A tyrosine on one helix of a plasmid stabilization protein from Bacteroidota stands out at this binding site, surrounded by other aromatic rings and a rim of charged side chains. That protein is the target, and the binder is a nanobody (VHH).

Target sequence: MKIKPFSTELSDEAEADFDKSYEFYYQDSPKVADTLFIRINLSFENIKQNPKSFPVAHKDVRKYVVKKFPFVIYYRIVDAVIQVAAIFHTSRNSEIWDERI

Starting nanobody: QVQLVESGGGLVQPGGSLRLSCAASGSSIGNSAMGWYRQAPGKQRELVAHIGLRGTTNYADSVKGRFTISRDNAKNTVYLQMNSLKPEDTAVYYCNEERVIVNIAEGDRIDYETSWGQGTQVTVSS

Predicted structure:
């Protein structure tokens, strides 16, 4: 039974964000890096289940705070696609709107 | 009942090559970090190569540039390509899996389950 056929698409920039963060943690602890990977994938699943339930950050872009890690996923909804625009450490400022949105 | 079975070991001359395989059964390795360890007689088991969930690899200094770890999640298998083999590479090689378990009913608590293979002998001798 199909209830919500949303899919997730990461922009090239969001893929690079994730790769850089994963590599950073992997150098010190492969286990922590893999935990971050799992948390981000769980975050994508949570977003797909209720895509409009998370706060709007700018225009049509919403933000999701990743559990247990200091990261925020920025995404928009286009038809049945969750378009991930950025995966940023919480210390980065909100000026992403000039570059990616 | 996860089982890891190594194969591909054997006797090889210095400078030669071997490719080890580790076939997993009982569960998918798609959520597992994988590694190869080795143990020579009278020595402690040591990490040789590691590959994470997103594909980043790490190698012991003694094998960098000669060994390559890779994985094929569709075949549920991890590999170790060993080139330019030296007598000091002689050891029993073990496959290692660290499976990530997400406990959804418990607030998405993440646990880890470790499994080891029985090992395959690699002997580098003239």
């Amino acid at each position: 039974m199909k209830i919500k056929p949303f899919s997730t698409e990461l922009s090239d920039e969001a893929e690079a964000d994730f790769d850089k963060s994963y590599e950073f943690y992997y150098q010190d602890s492969p286990k922590v890096a893999d935990t971050l990977f799992i948390r981000i994938n769980l975050s994508f699943e949570n977003i797909k289940q209720n895509p409009k339930s998370f706060p709007v950050a700018h225009k049509d872009v919403r933000k999701y705070v990743v559990k247990k890690f200091p990261f925020v996923i920025y995404y928009r909804i286009v038809d049945a696609v969750i378009q991930v625009a950025a995966i940023f450490h919480t210390s980065r400022n909100s000026e992403i709107w000039d570059e990616r949105i | 009942q996860v089982q890891l079975v190594e194969s591909g070991g054997g006797l090889v001359q210095p400078g030669g090559s071997l490719r080890l395989s580790c076939a997993a059964s009982g569960s998918s390795i798609g959520n597992s970090a994988m590694g190869w360890y080795r143990q020579a007689p009278g020595k402690q088991r040591e990490l040789v190569a590691h590959i994470g969930l997103r594909g980043t690899t790490n190698y012991a200094d003694s094998v960098k540039g000669r060994f390559t770890i890779s994985r094929d999640n569709a075949k549920n298998t991890v590999y170790l390509q060993m080139n330019s083999l030296k007598p000091e590479d002689t050891a029993v090689y073990y496959c290692n899996e660290e499976r990530v378990i997400v406990n959804i009913a418990e607030g998405d608590r993440i646990d880890y389950e470790t499994s080891w293979g029985q090992g395959t002998q690699v002997t580098v001798s003239s």

Every structure and outcome here comes from computational prediction, not from an experiment. Residues are numbered sequentially along each chain, not by an antibody scheme.

Initially, the binder's CDR2 loop lies against target F18, Y22, Y26 and F37, while CDR3 follows the target helix from K31 to L42. Each variant is compared with the parent sequence, the best design so far, and replaces it only if favored.

T57S/N58I/I110L/Y112L is predicted to weaken binding greatly. In the parent sequence, I110 rests on target T35 and R39, Y112 meets target K31 and T35, and T57 and N58 only graze target Y26. The variant cannot be placed reliably, so contacts cannot identify the cause.

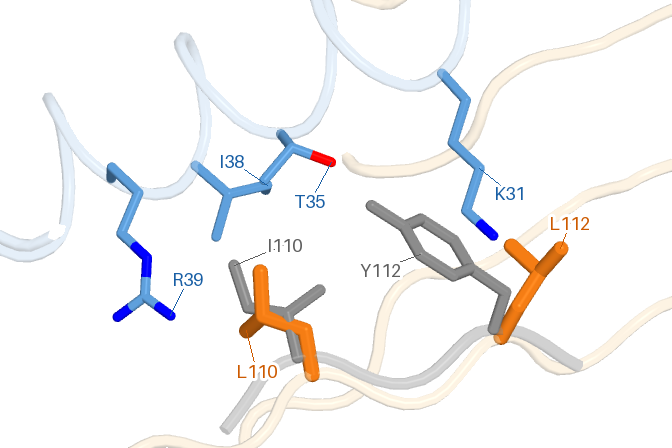
I110L/Y112L near target K31, T35, I38 and R39, with old side chains gray, new ones orange and target residues blue. In every panel, a dashed line is a polar contact in that particular model; the description keeps to bonds found in a majority of the models.

L53Y/R54I/T56F/T57W is strongly disfavored by the calculation. Binder L53 normally lies against target D34, F37 and I38, and R54 forms salt bridges with target E15 and D19. No dependable complex emerges; losing that charge while adding three aromatic side chains may be too much for CDR2.

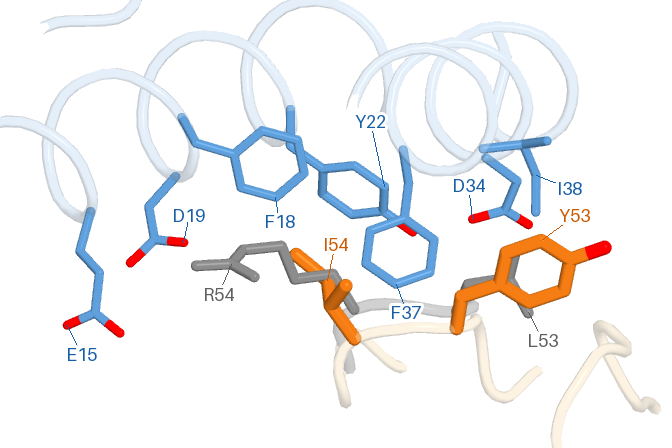
L53Y/R54I among target E15, D19, Y22, F37 and I38.

G55E/Y112R leaves predicted binding about the same. Binder position 55 makes no lasting contact either way. Arginine at 112 preserves the packing against target K31 and the hydrogen bond to T35, and adds one to the K31 backbone, which may explain why it can replace tyrosine.

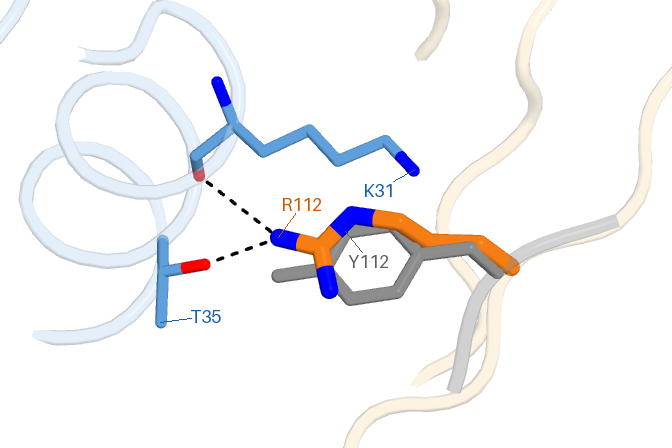
Y112R beside target K31 and T35.

With H50V/L53I/I110L/Y112W, predicted binding falls sharply. Valine cannot reproduce the side-chain hydrogen bond from binder H50 to target Y26, whereas the other substitutions are fairly conservative. Without a trustworthy model of the complex, however, none can be singled out.

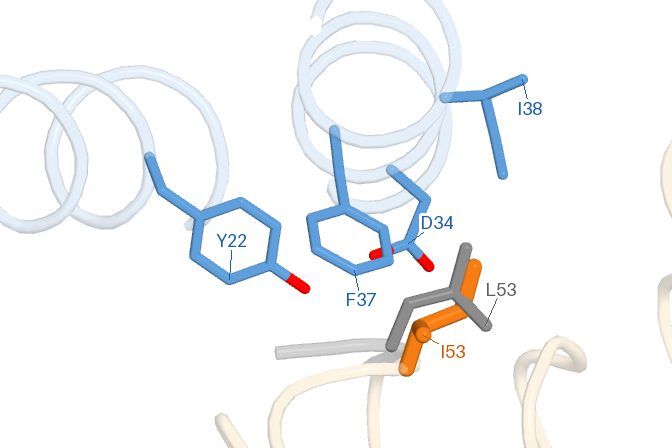
L53I beside target Y22, D34, F37 and I38.

The calculation is roughly indifferent to I110E/Y112D. The new acids form salt bridges with target R39 and K31, respectively, but give up the contacts with target T35, and binder E98 loses its own bridge to K31. Gains and losses appear to cancel, and the starting nanobody remains the parent sequence.

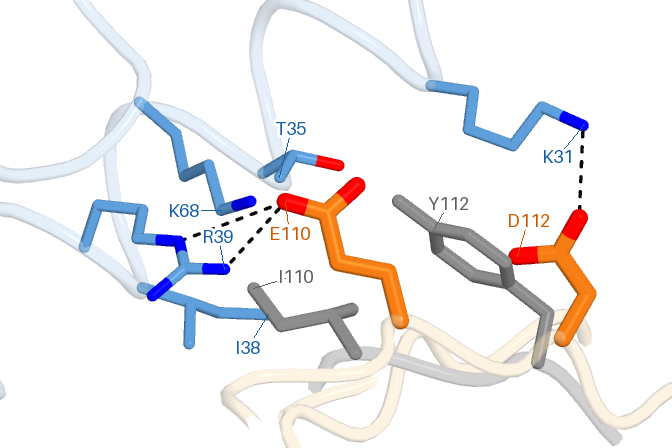
I110E/Y112D with target K31, T35, I38 and R39.

T56L/N58S/V102I/Y112W is predicted to strengthen binding. Three larger side chains keep their contacts and each add one: L56 reaches target E23, I102 target I38, and W112 target D34. Binder S58 stays peripheral. Broader packing plausibly outweighs the loss of salt bridges to target E15 and K67. All four substitutions enter the parent sequence.

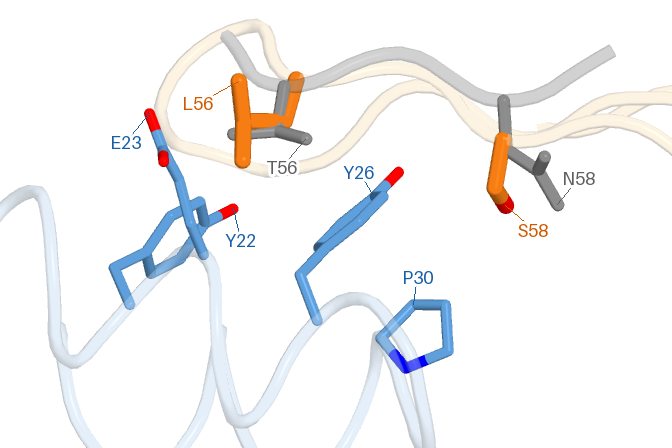
T56L/N58S near target Y22, E23, Y26 and P30.

L53F/R54V is heavily disfavored by the calculation. F53 touches the same target residues that leucine packed against, but its backbone hydrogen bond to target Y22 disappears. V54 still meets the aromatic cluster, yet loses the salt bridge to target D19 and its own backbone bond to Y22. Packing alone seems insufficient here.

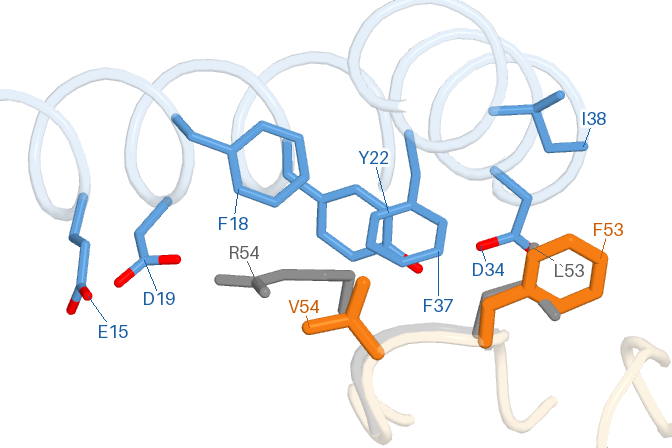
L53F/R54V among target F18, D19, Y22, D34 and F37.

G52Q/I110V is expected to weaken binding substantially. Q52 presses against target Y22 and Y26 where glycine made a backbone hydrogen bond to Y26, and V110 trades target I38 and R39 for T35. The nanobody shifts, and its H50 loses contacts with target Y26 and P30, possibly because glutamine needs too much room.

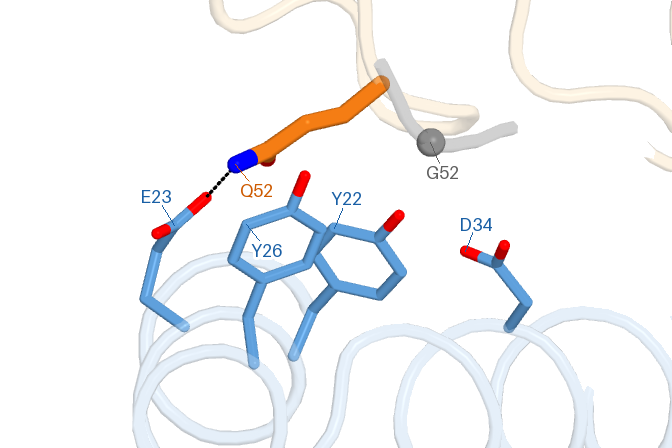
G52Q beside target Y22, E23, Y26 and D34.

The calculation disfavors L56T/W112Y. Restoring these two starting residues removes their packing against target E23 and D34, and the salt bridge from binder E98 to target K31 also goes. L56 and W112 therefore appear useful as a pair, though their separate shares are unknown.

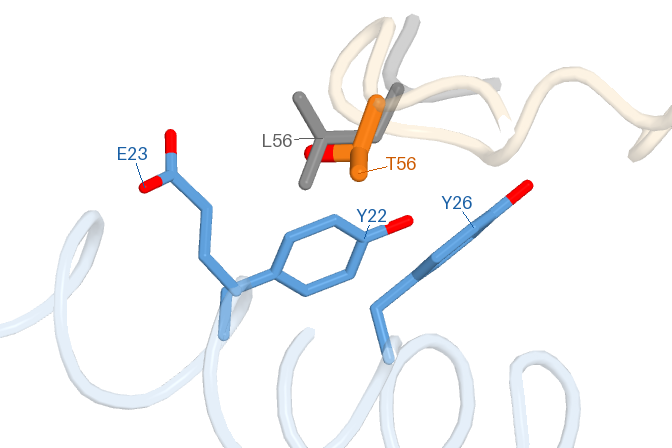
L56T against target Y22, E23 and Y26.

G52S/R54Y is favored by the calculation. S52 hydrogen-bonds to target Y22, replacing glycine's backbone bond to Y26. Y54 sits among target F18, Y22 and F37, exchanges the D19 salt bridge for a hydrogen bond, and gains a backbone bond to D34. Tyrosine may suit this spot by combining a ring with a polar tip. Binder S58 also gains a hydrogen bond to target Y26, and both substitutions are carried forward.

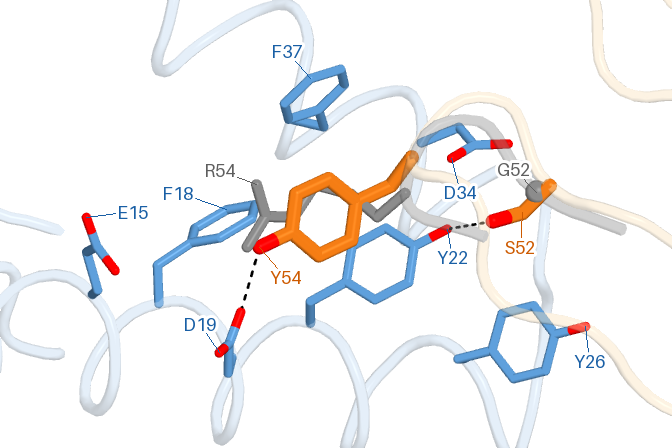
G52S/R54Y among target F18, D19, Y22, Y26, D34 and F37.

For S52N/G107Y, the prediction is much weaker binding. N52 leans on target F37 and loses the hydrogen bond to Y22, while binder L53 loses its hold on target D34 and F37. Y107 finds no stable partner. The larger residue at 52 may be displacing its neighbor.

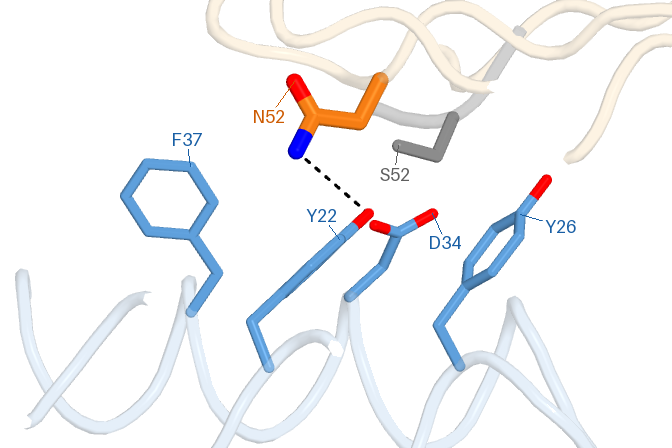
S52N near target Y22, Y26, D34 and F37.

Y54R/T57A/G107K/W112L is strongly disfavored in the calculation. It removes the binder's rings facing target F18, Y22 and F37 on one side and K31, D34 and I38 on the other, whereas T57 and G107 had little contact to lose. The rings are the likelier cause, but the variant's placement is too uncertain to tell.

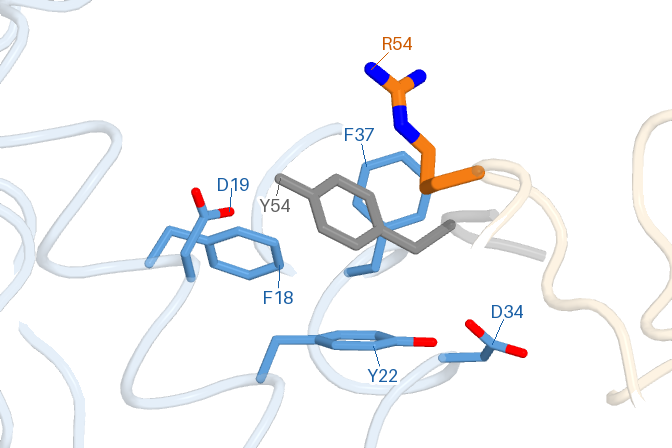
Y54R laid onto the parent sequence's pose, with target F18, D19, Y22 and F37.

Y54K/S58L/G107D/D108Q brings a large drop in predicted binding. K54 and D107 form salt bridges with target D19 and K67, and Q108 hydrogen-bonds to target N46. However, L58 loses the hydrogen bond to target Y26 and the nanobody moves. New charge pairs apparently cannot compensate for the disturbed fit.

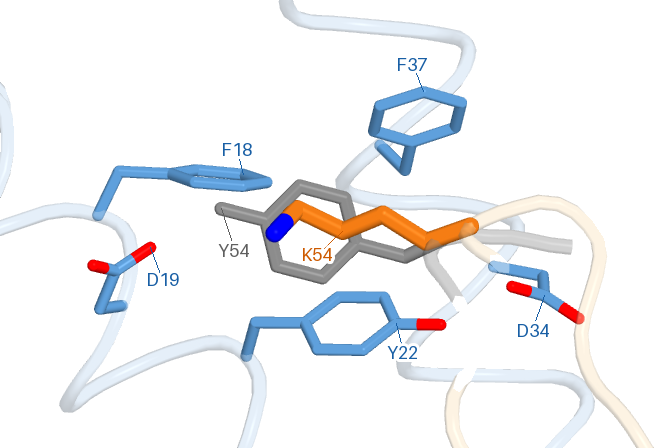
Y54K among target F18, D19, Y22, D34 and F37.

L56Y/W112E is predicted to weaken binding markedly. Y56 adds contact with target E23, while E112 gains a salt bridge to target K31 but abandons D34, T35 and I38. Binder Y54 and S58 also lose hydrogen bonds to target D34 and Y26, so the cost may be spread over both loops.

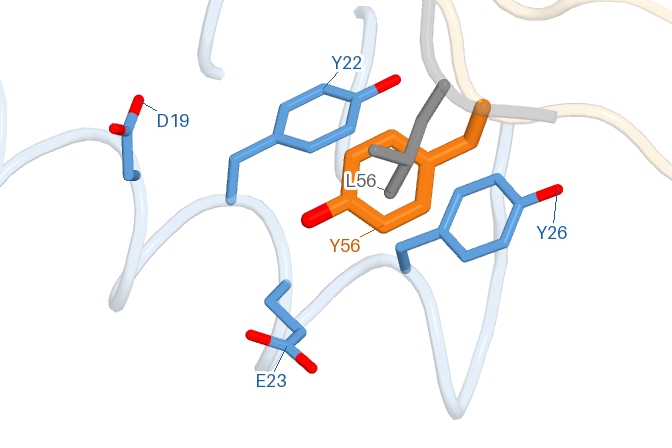
L56Y beside target D19, Y22, E23 and Y26.

The calculation strongly disfavors D108F/W112L. In the parent sequence, D108 touches target L42 and makes a backbone hydrogen bond to R39, while W112 offers target T35 a hydrogen bond that leucine's side chain cannot supply. No credible arrangement is found for the variant, leaving the cause open.

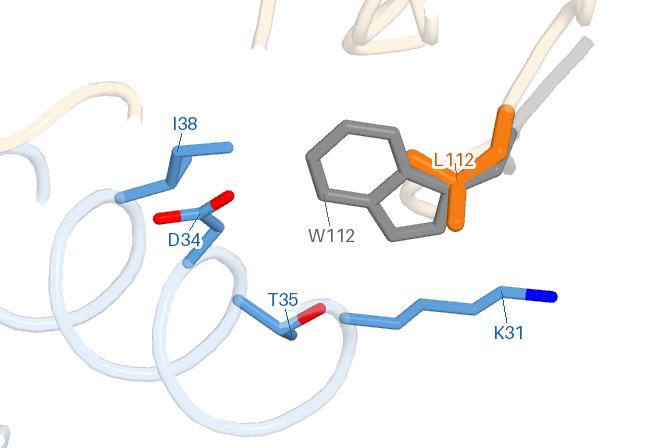
W112L near target K31, D34, T35 and I38.

Y54F/L56Y/T57I/I110Y is predicted to weaken binding. F54 retains the aromatic packing and the backbone bond to target D34, but lacks the hydroxyl that reached D19. Y56 gains target E23, I57 remains marginal, and both Y110 and I102 lose target I38. Either the missing hydrogen bond or the reduced packing could be responsible.

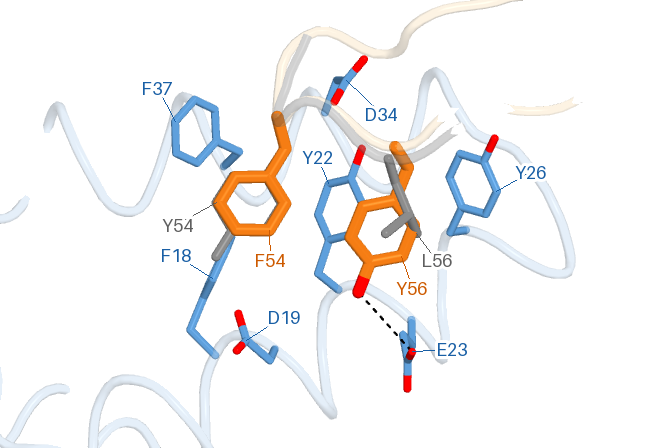
Y54F/L56Y with target F18, D19, Y22, E23, Y26 and F37.

Modelled binding is far weaker with Y54H/G107R. H54 still touches the target's aromatic cluster but loses the hydrogen bonds to D19 and D34, and R107 makes no persistent contact. Histidine may be too short to span the site as tyrosine does.

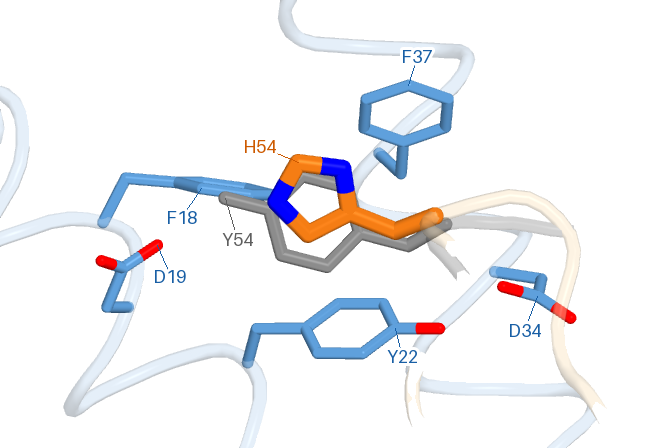
Y54H among target F18, D19, Y22, D34 and F37.

L53I/V100P is predicted to strengthen binding. I53 keeps the backbone bond to target D34 and the packing against D34 and F37 but releases I38, which P100 touches just as valine did. These contacts do not explain the gain, though proline might stiffen CDR3. Both substitutions are kept.

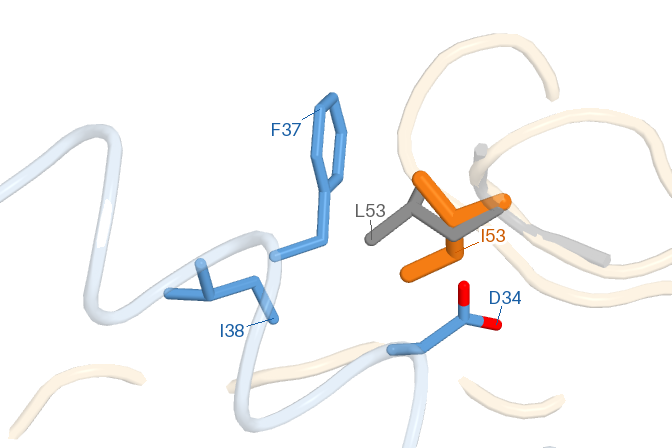
L53I beside target D34, F37 and I38.

The best design overall carries G52S/L53I/R54Y/T56L/N58S/V100P/V102I/Y112W. Its interface is modelled with confidence, and it is predicted to bind far more strongly than the starting nanobody.

Final sequence: QVQLVESGGGLVQPGGSLRLSCAASGSSIGNSAMGWYRQAPGKQRELVAHISIYGLTSYADSVKGRFTISRDNAKNTVYLQMNSLKPEDTAVYYCNEERPIINIAEGDRIDWETSWGQGTQVTVSS

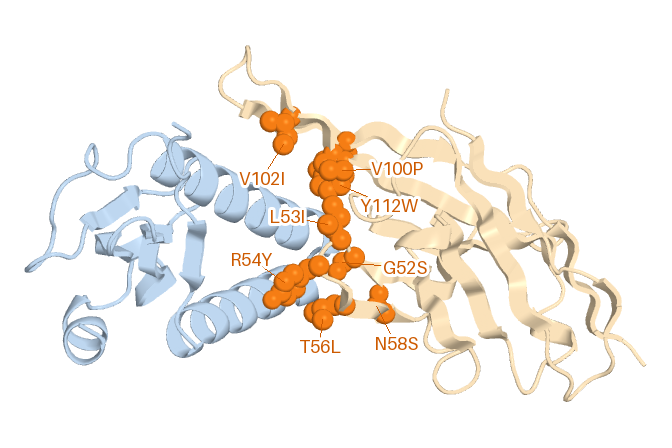
The final complex, with the target pale blue, the binder pale orange and side chains that differ from the start as orange spheres.

Against this target, the predictions favor a CDR2 that combines packing with hydrogen bonds. Binder position 54 does best with tyrosine, whose ring meets target F18, Y22 and F37 while its hydroxyl reaches D19. Small serines at binder 52 and 58 bond to target Y22 and Y26, and aliphatic side chains at binder 53 and 56 cover the neighboring surface.

In CDR3, the predictions favor nonpolar residues at 100, 102 and 110 over target I38, R39 and L42, and tryptophan at 112 across target K31, D34, T35 and I38. Binder E98 and D108 supply acids for target K31 and K67. The calculations argue against side chains larger than serine at 52, replacing Y54 or W112, and giving up packing for extra salt bridges. Because every variant combines substitutions, these preferences remain inferences about residues working together.